Fitting a nanobody to a TlpA family disulfide reductase

A surface that mixes exposed hydrocarbon with acidic side chains and open backbone poses a double problem: a binder must cover the greasy parts while still giving the polar groups partners. The site considered here, on a TlpA family protein disulfide reductase from Thiotrichales, presented such a mixture across several loops and a stretch of helix. All structures were predicted, and every effect described rests on a model's rating of the interface rather than on measurement.

Target sequence: MLVKLFSLAKTLFLSIITATVLSTAANAFTDFDSKQTTIEDEIGNGKWTIVEVWASDCGACRAHMPDMVKFDGKLDNVRVLGIALDGQPGKAAAQDMIDEYKMPFKNILSNPIEMNAWMELNAEEGLIGTPTFMIFNPEGKLTALQPGILPTTSLVKYIEANS

Starting nanobody: QVQLVETGGGLVQPGGSLRLSCTASGFTFSLYFMTWYRQAPGKQRELVAVIGQGGILTNYTDSVRGRFTISRDNTKNMVYLQMNSLKPEDTAVYYCNVLSGTSWGQGTQVTVSS

Folding the sequences together gives this model.
């Protein structure tokens, strides 16, 4: 055996690991002031977070939205977060709906492809359509996922049973 | 039971066009986002385009944006993909589905070659 190692420089392919700064696609998740944001920043902060995934061309979303507007703020340890799937091309339409219903809660702008990808990774469920509800506990753990309309009386019962 | 039947594929030269159609049954079509996926030889199935329930909200992967157009007709339970400016890398079997569907049709072959 020989202790002396002659470097075969080829065995160390120091491929330059370009740290690709993956600019997260600028349009994946933003607030309505065009600032980058994340869903993770909005959960796990000591409150239950009720996420409603919606779109401005969604009839069921529009029909249910007055109930969600009334529900927000009814329980001290609960907040609502909206995610509009209209994408950058539909941002104005999403904003119009926010204004029309006087939504009192924060909204994030995204699109169906990015929302589906996030849900597959973080919820192990894909996006079906809108509305879709996700319930996160105060520690930020997803505890329920409901495609379709979720009556706010059911939300109250669920949170009370799990608090 | 969910059934998805894709048609409209074929052999086309680069720069050509094809229009794909999908007939869906076994679920309440108008309540779902509808999608086109494709699977090239040796690759995983990938999402290509999605359309919302109202038929207005659309989104596309970057590789097809501006060349492909997804549309739907809720009265006929149909979803379409208009493919223009086709390139060899668009060669694949194309499938329609709901966004997270687990039931698949046979798909329709699109081949783009010179």
């Amino acid at each position: 055996m020989l202790v002396k190692l002659f470097s075969l420089a080829k065995t160390l392919f120091l491929s330059i690991i370009t740290a690709t700064v993956l600019s997260t696609a600028a349009n994946a998740f933003t607030d309505f002031d065009s600032k980058q944001t994340t869903i993770e920043d909005e959960i796990g902060n000591g409150k239950w977070t009720i996420v409603e995934v919606w779109a401005s061309d969604c009839g069921a979303c529009r029909a249910h939205m007055p109930d969600m507007v009334k529900f927000d703020g009814k329980l001290d340890n609960v907040r609502v977060l909206g995610i509009a799937l209209d994408g950058q091309p539909g941002k104005a339409a999403a904003q119009d709906m926010i204004d029309e219903y006087k939504m009192p809660f924060k909204n994030i702008l995204s699109n169906p492809i990015e929302m589906n990808a996030w849900m597959e990774l973080n919820a192990e469920e894909g996006l079906i359509g809108t509305p879709t509800f996700m319930i996160f506990n105060p520690e930020g753990k997803l505890t329920a996922l409901q495609p379709g309309i979720l009556p706010t009386t059911s939300l109250v019962k669920y949170i009370e049973a799990n608090s | 039971q969910v059934q998805l039947v894709e048609t409209g594929g074929g052999l086309v030269q680069p720069g050509g066009s094809l229009r794909l159609s999908c007939t869906a049954s076994g679920f309440t079509f108008s309540l779902y986002f509808m999608t086109w996926y494709r699977q090239a030889p040796g690759k995983q199935r990938e999402l290509v385009a999605v359309i919302g329930q109202g038929g207005i909200l659309t989104n596309y992967t970057d590789s097809v944006r501006g060349r492909f157009t997804i549309s739907r007709d809720n009265t006929k339970n149909m979803v379409y993909l208009q493919m223009n400016s086709l390139k060899p890398e668009d060669t694949a079997v194309y499938y329609c589905n709901v966004l997270s569907g687990t039931s698949w049709g046979q798909g329709t072959q699109v081949t783009v070659s010179s």

In the starting model, the binder's Phe33 in CDR1 lay against target Leu85, Pro112, Leu127, Gly129 and Thr130, and shared a backbone hydrogen bond with target Ile128. CDR2 reached from target Asp57 to Ile113, while CDR3 met target Asn116 and Leu127. This nanobody served as the first lead.

The first design combined L57F with L99M, and predicted affinity fell. In CDR2, Leu57 had packed against target Leu85, Asp86 and Pro112 and bonded through its backbone to target Asp57. In CDR3, Leu99 had rested on target Asn116 and Leu127. The variant could not be placed reliably, and the two effects could not be separated.

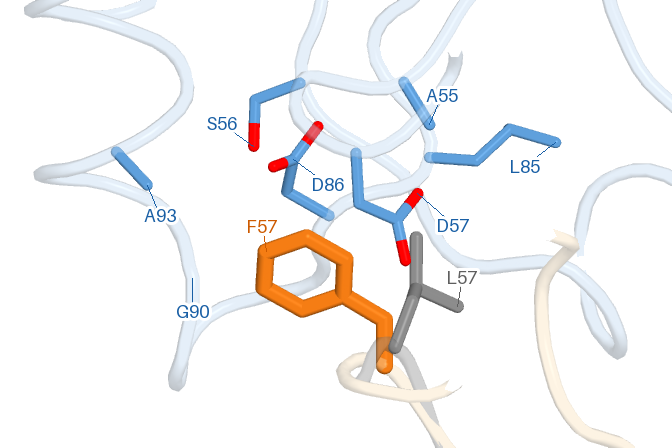
L57F near target Asp57, Leu85 and Asp86, with the old side chain gray, the new one orange and target residues blue. The close-ups each come from a single predicted structure, whose polar contacts are dashed; the discussion ignores those that don't recur across predictions.

L99R alone lowered predicted affinity. No dependable pose emerged, but a charged arginine would plausibly be a poorer neighbor than leucine for target Leu127.

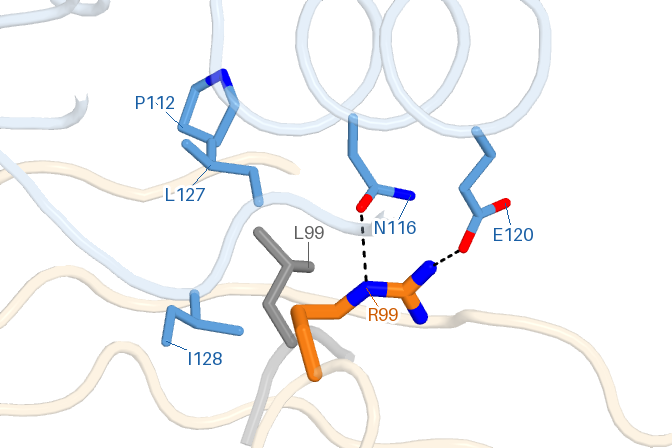
L99R beside target Asn116, Glu120 and Leu127.

With G54H and L99E together, predicted affinity fell. Gly54 in CDR2 had only grazed target Asp57, and the new side chains had no trustworthy placement. Glutamate may have been unwelcome near target Leu127 and Glu120, although the histidine could also have contributed.

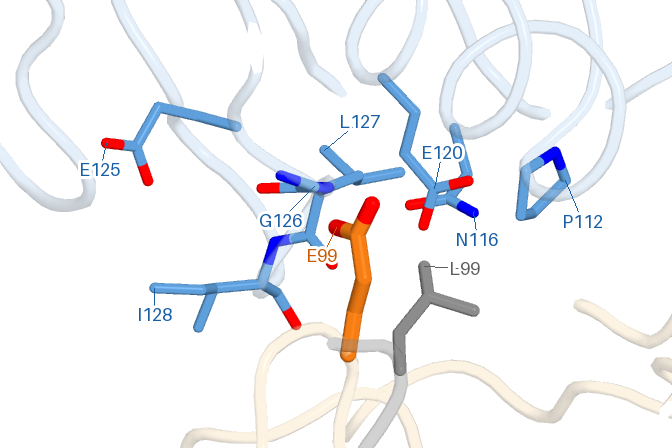
L99E laid onto the earlier design's pose, with target Asn116, Glu120 and Leu127.

The next design, L99I, reduced predicted affinity and left the binding geometry uncertain. Isoleucine matches leucine in size and greasiness but branches nearer the backbone, so shape apparently mattered against target Asn116 and Leu127.

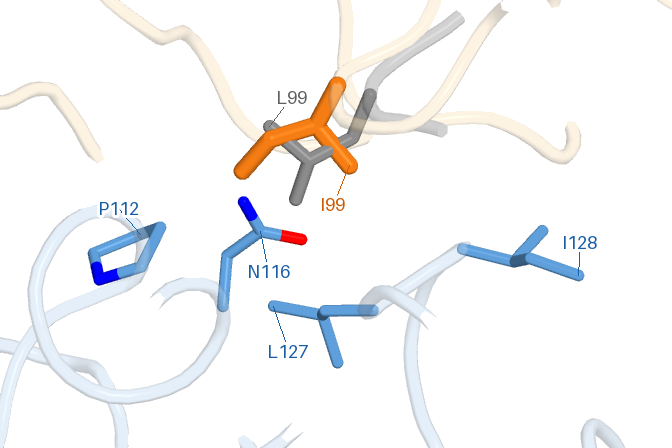
L99I with target Pro112, Asn116 and Leu127.

Predicted affinity fell with L99V, which also yielded no reliable pose. Valine shares isoleucine's early branch and is shorter, so it may have failed to reach the surface that leucine covered. The starting nanobody remained the current lead.

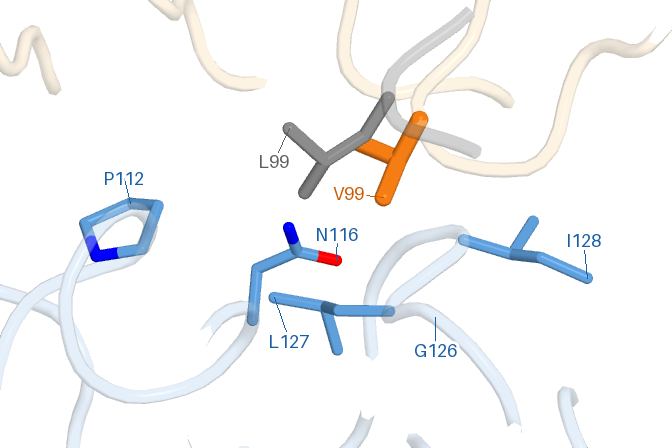
L99V overlaid on the earlier design's pose, near target Asn116 and Leu127.

T28I, in CDR1, raised predicted affinity sharply, and this design became the current lead. Neither threonine nor isoleucine touched the target consistently, so the contacts did not explain the gain. An influence on the loop's conformation was one possibility.

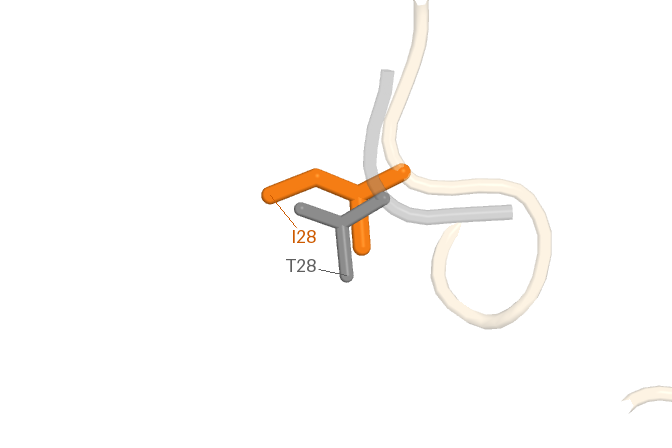
T28I, with no target residue close enough to be drawn.

N59S left predicted affinity about the same and was not kept. In the current lead, Asn59 of CDR2 lay against target Asn111 and Ile113, whereas serine retained only Ile113. The contact with Asn111 therefore seemed dispensable.

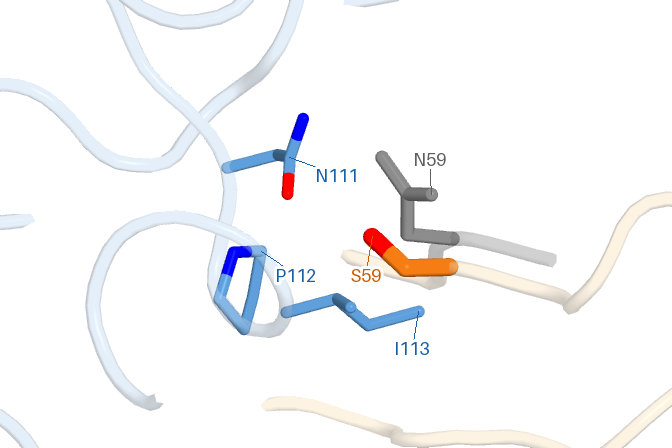
N59S beside target Asn111, Pro112 and Ile113.

G52D brought a steep fall in predicted affinity. Gly52 in CDR2 had just brushed target Asp57, and the substitution set a second carboxylate close to that one. The backbone hydrogen bond from binder Leu57 to Asp57 disappeared, although binder Asn59 gained a bond to target Asn111. Repulsion between like charges was the likely cause.

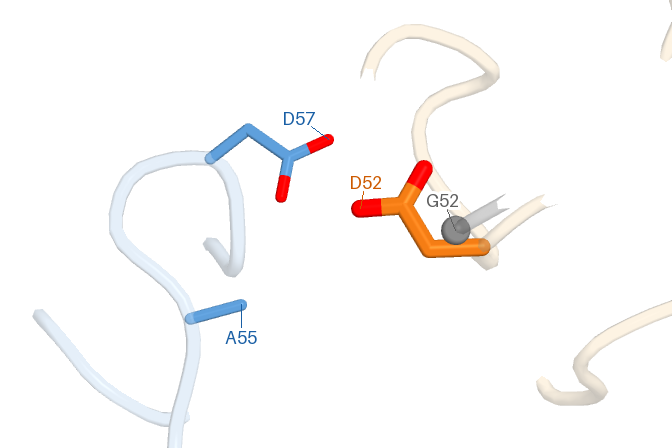
G52D near target Ala55 and Asp57.

When L31S was paired with G54L, predicted affinity fell. Leu31 in CDR1 had skimmed target Ile128 and Gly129, and serine skimmed only Ile128. Leucine at binder position 54 engaged target Asp57 no more than glycine had. Elsewhere, binder Asn59 gained a hydrogen bond to target Asn111, but binder Leu57 lost its packing against target Asp86, perhaps the more costly change.

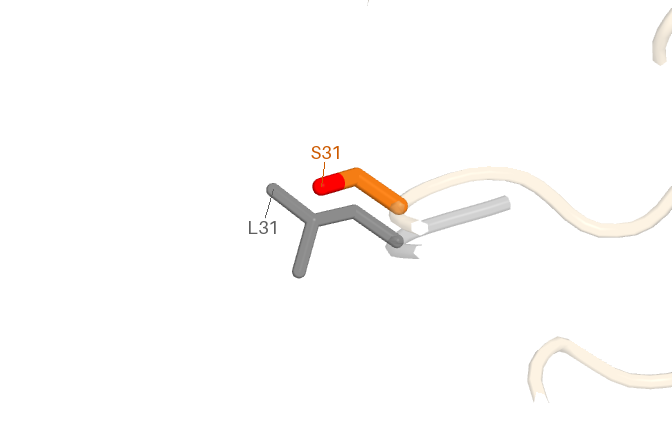
L31S, with no target residue within drawing range.

A design carrying I28T and G52N showed a large fall in predicted affinity and could not be docked convincingly. Asparagine may have crowded target Asp57 where glycine had left room. However, reversing the valuable substitution at position 28 could have accounted for the loss by itself.

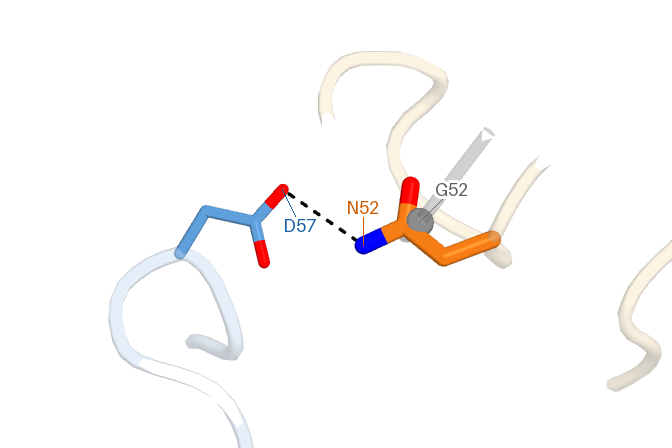
G52N next to target Asp57.

With L99F, predicted affinity rose, and Phe99 joined Ile28 in the current lead. The ring kept leucine's contacts with target Asn116 and Leu127 and also reached Pro112. A broad, flat hydrophobic group apparently filled this space better than the aliphatic or charged side chains tried there.

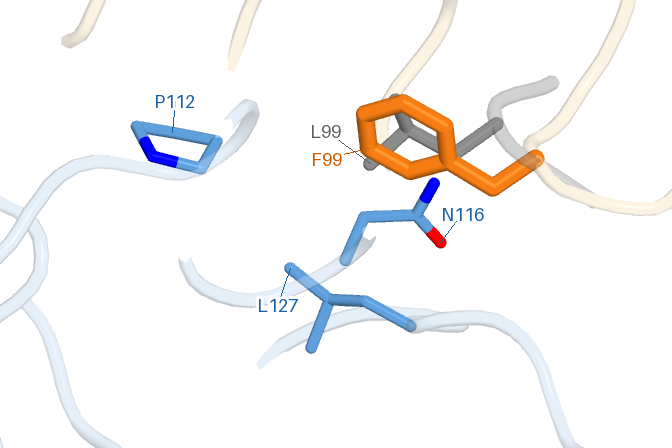
L99F with target Pro112, Asn116 and Leu127.

G54W and N59S together raised predicted affinity, and both were carried forward. Where glycine had hardly made contact, Trp54 lay against target Asp57 and Cys58 and hydrogen-bonded to the Asp57 backbone. Ser59 exchanged target Asn111 for Pro112 while keeping Ile113, and binder Ile56 lost a backbone bond to target Asp57. Because N59S had been neutral earlier, tryptophan was the likelier contributor, though it was not tested alone.

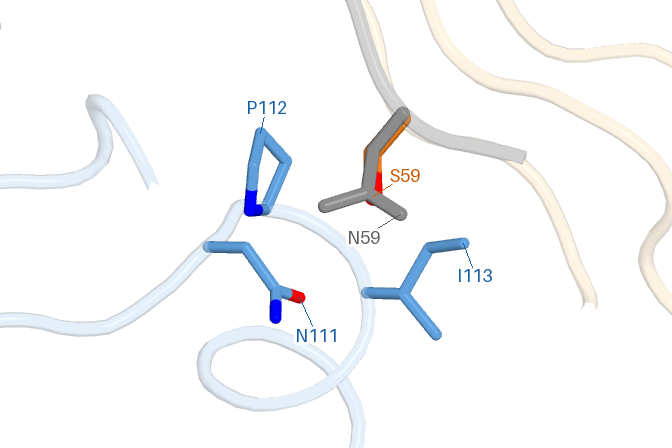
N59S among target Asn111, Pro112 and Ile113.

Combining F33L with L57F sent predicted affinity far down, and no credible pose remained. Both original residues had packed against target Leu85 and Pro112, with Phe33 also covering Leu127, Gly129 and Thr130. Shrinking one side chain while enlarging the other probably spoiled a closely fitted core.

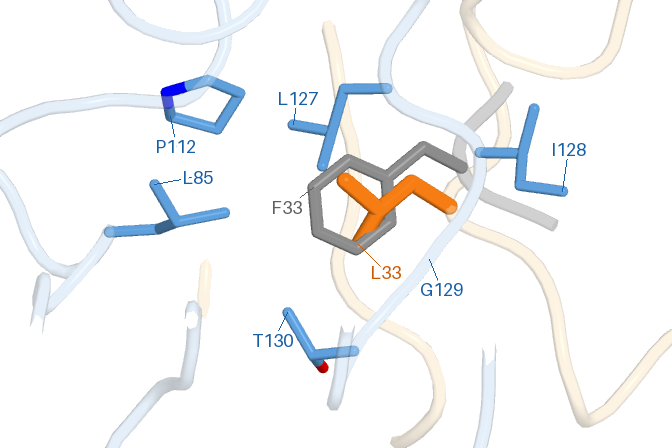
F33L with target Leu85, Pro112, Leu127 and Thr130.

Predicted affinity fell after L31P. The faint contacts with target Ile128 and Gly129 persisted and so offered no explanation. Proline restricts the backbone and lacks an amide hydrogen, which may have disturbed CDR1.

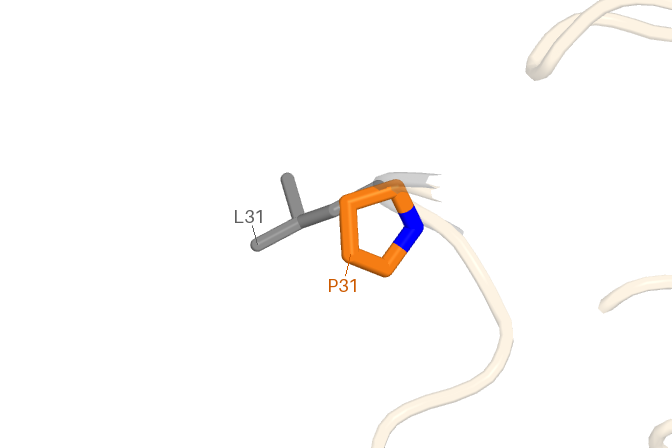
L31P, with no target residue near enough to appear.

The pair L31E and W54S increased predicted affinity and gave the new current lead. Glu31 touched target Ile128 and Gly129 as lightly as leucine had. Ser54 gave up tryptophan's packing and its bond to the target backbone, but formed a hydrogen bond to target Asp57 itself. A small hydroxyl donor suits a carboxylate, although the gain could not be assigned to either substitution alone.

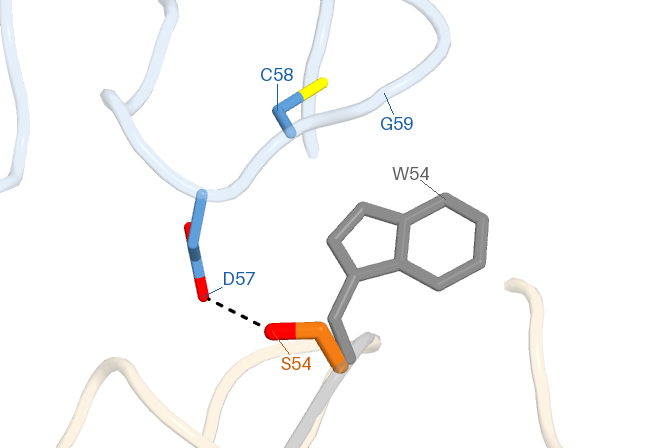
W54S near target Asp57, Cys58 and Gly59.

L57A with S100P caused predicted affinity to fall greatly, leaving the complex poorly defined. Alanine would remove much of Leu57's packing against target Leu85, Asp86 and Pro112. Proline could not reproduce the hydrogen bonds from Ser100 in CDR3 to target Glu120 and the Gly126 backbone, and might also have bent the loop. Either change could have been responsible.

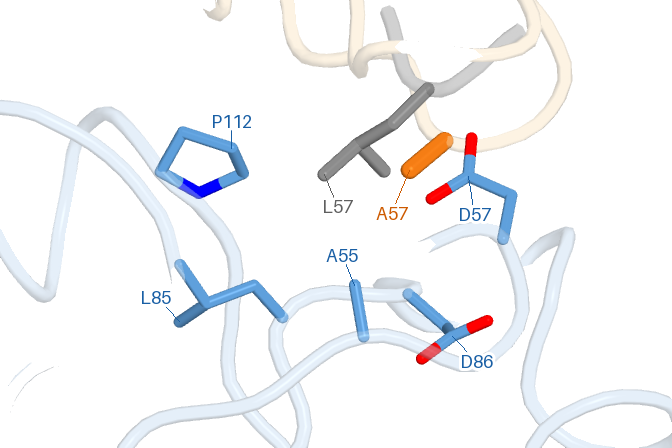
L57A beside target Asp57, Leu85, Asp86 and Pro112.

E31D made little difference to predicted affinity, so Glu31 stayed. Both acids only grazed target Ile128 and Gly129, consistent with a rim position where side-chain length counted for little.

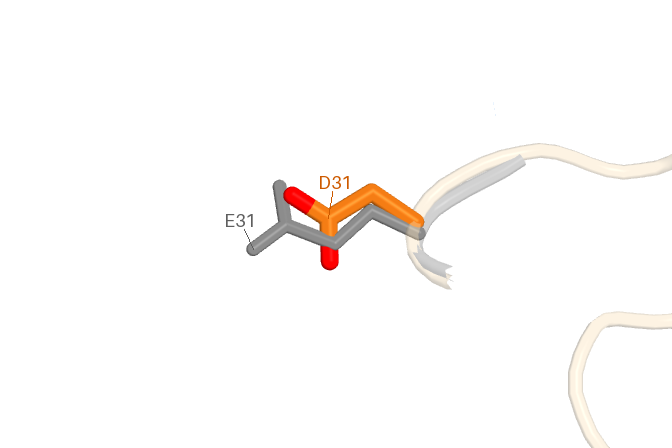
E31D, with no target residue close enough to show.

With S100G, predicted affinity held steady and the current lead was retained. Glycine replaced the hydrogen bonds to target Glu120 and Gly126 with marginal contact. Those bonds evidently added little, perhaps because water could satisfy the same groups, and their loss was thus unlikely to explain the result of L57A with S100P.

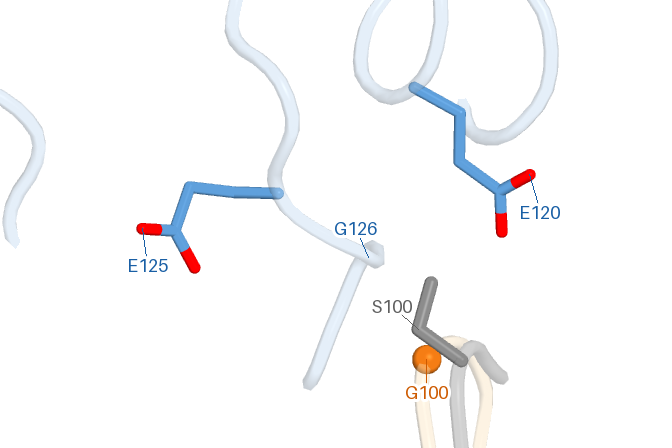
S100G near target Glu120, Glu125 and Gly126.

The best design overall carried T28I, L31E, G54S, N59S and L99F relative to the start. Its predicted affinity was far higher, and its interface was modelled with confidence.

Final nanobody: QVQLVETGGGLVQPGGSLRLSCTASGFIFSEYFMTWYRQAPGKQRELVAVIGQSGILTSYTDSVRGRFTISRDNTKNMVYLQMNSLKPEDTAVYYCNVFSGTSWGQGTQVTVSS

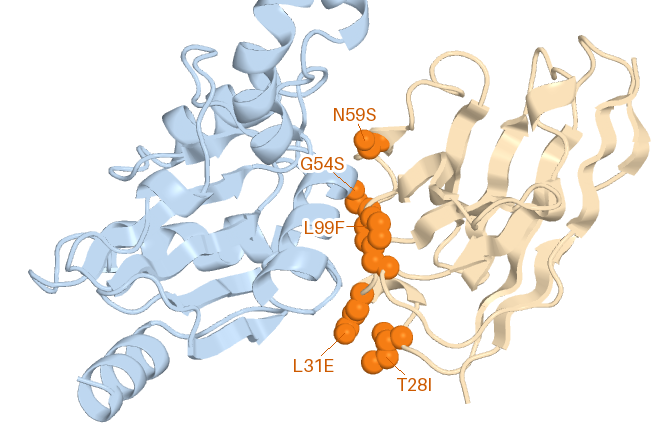
The final complex, with the target pale blue, the binder pale orange and side chains that differ from the start as orange spheres.

The predictions favored a hydrophobic center built from binder Phe33 and Leu57 over target Leu85 and Pro112, with an aromatic Phe99 against target Asn116 and Leu127. Around it, binder Tyr32 covered target Ile128, and binder Leu47, Val50 and Ser59 met target Ile113. Polar partners completed the edge, with binder Gln53 bonding to target Thr130, and binder Ser54 and the Leu57 backbone bonding to target Asp57. On the binder, isoleucine was preferred at position 28 despite making no steady contact, while either acid served at 31 and either serine or glycine at 100.

The models disfavored an acid at binder position 52, where glycine fared best, as well as arginine or early-branching side chains at 99 and proline at 31. Every design that replaced Phe33 or Leu57 also lost predicted affinity, although each carried two substitutions, so the cautious course suggested by the predictions was to preserve both.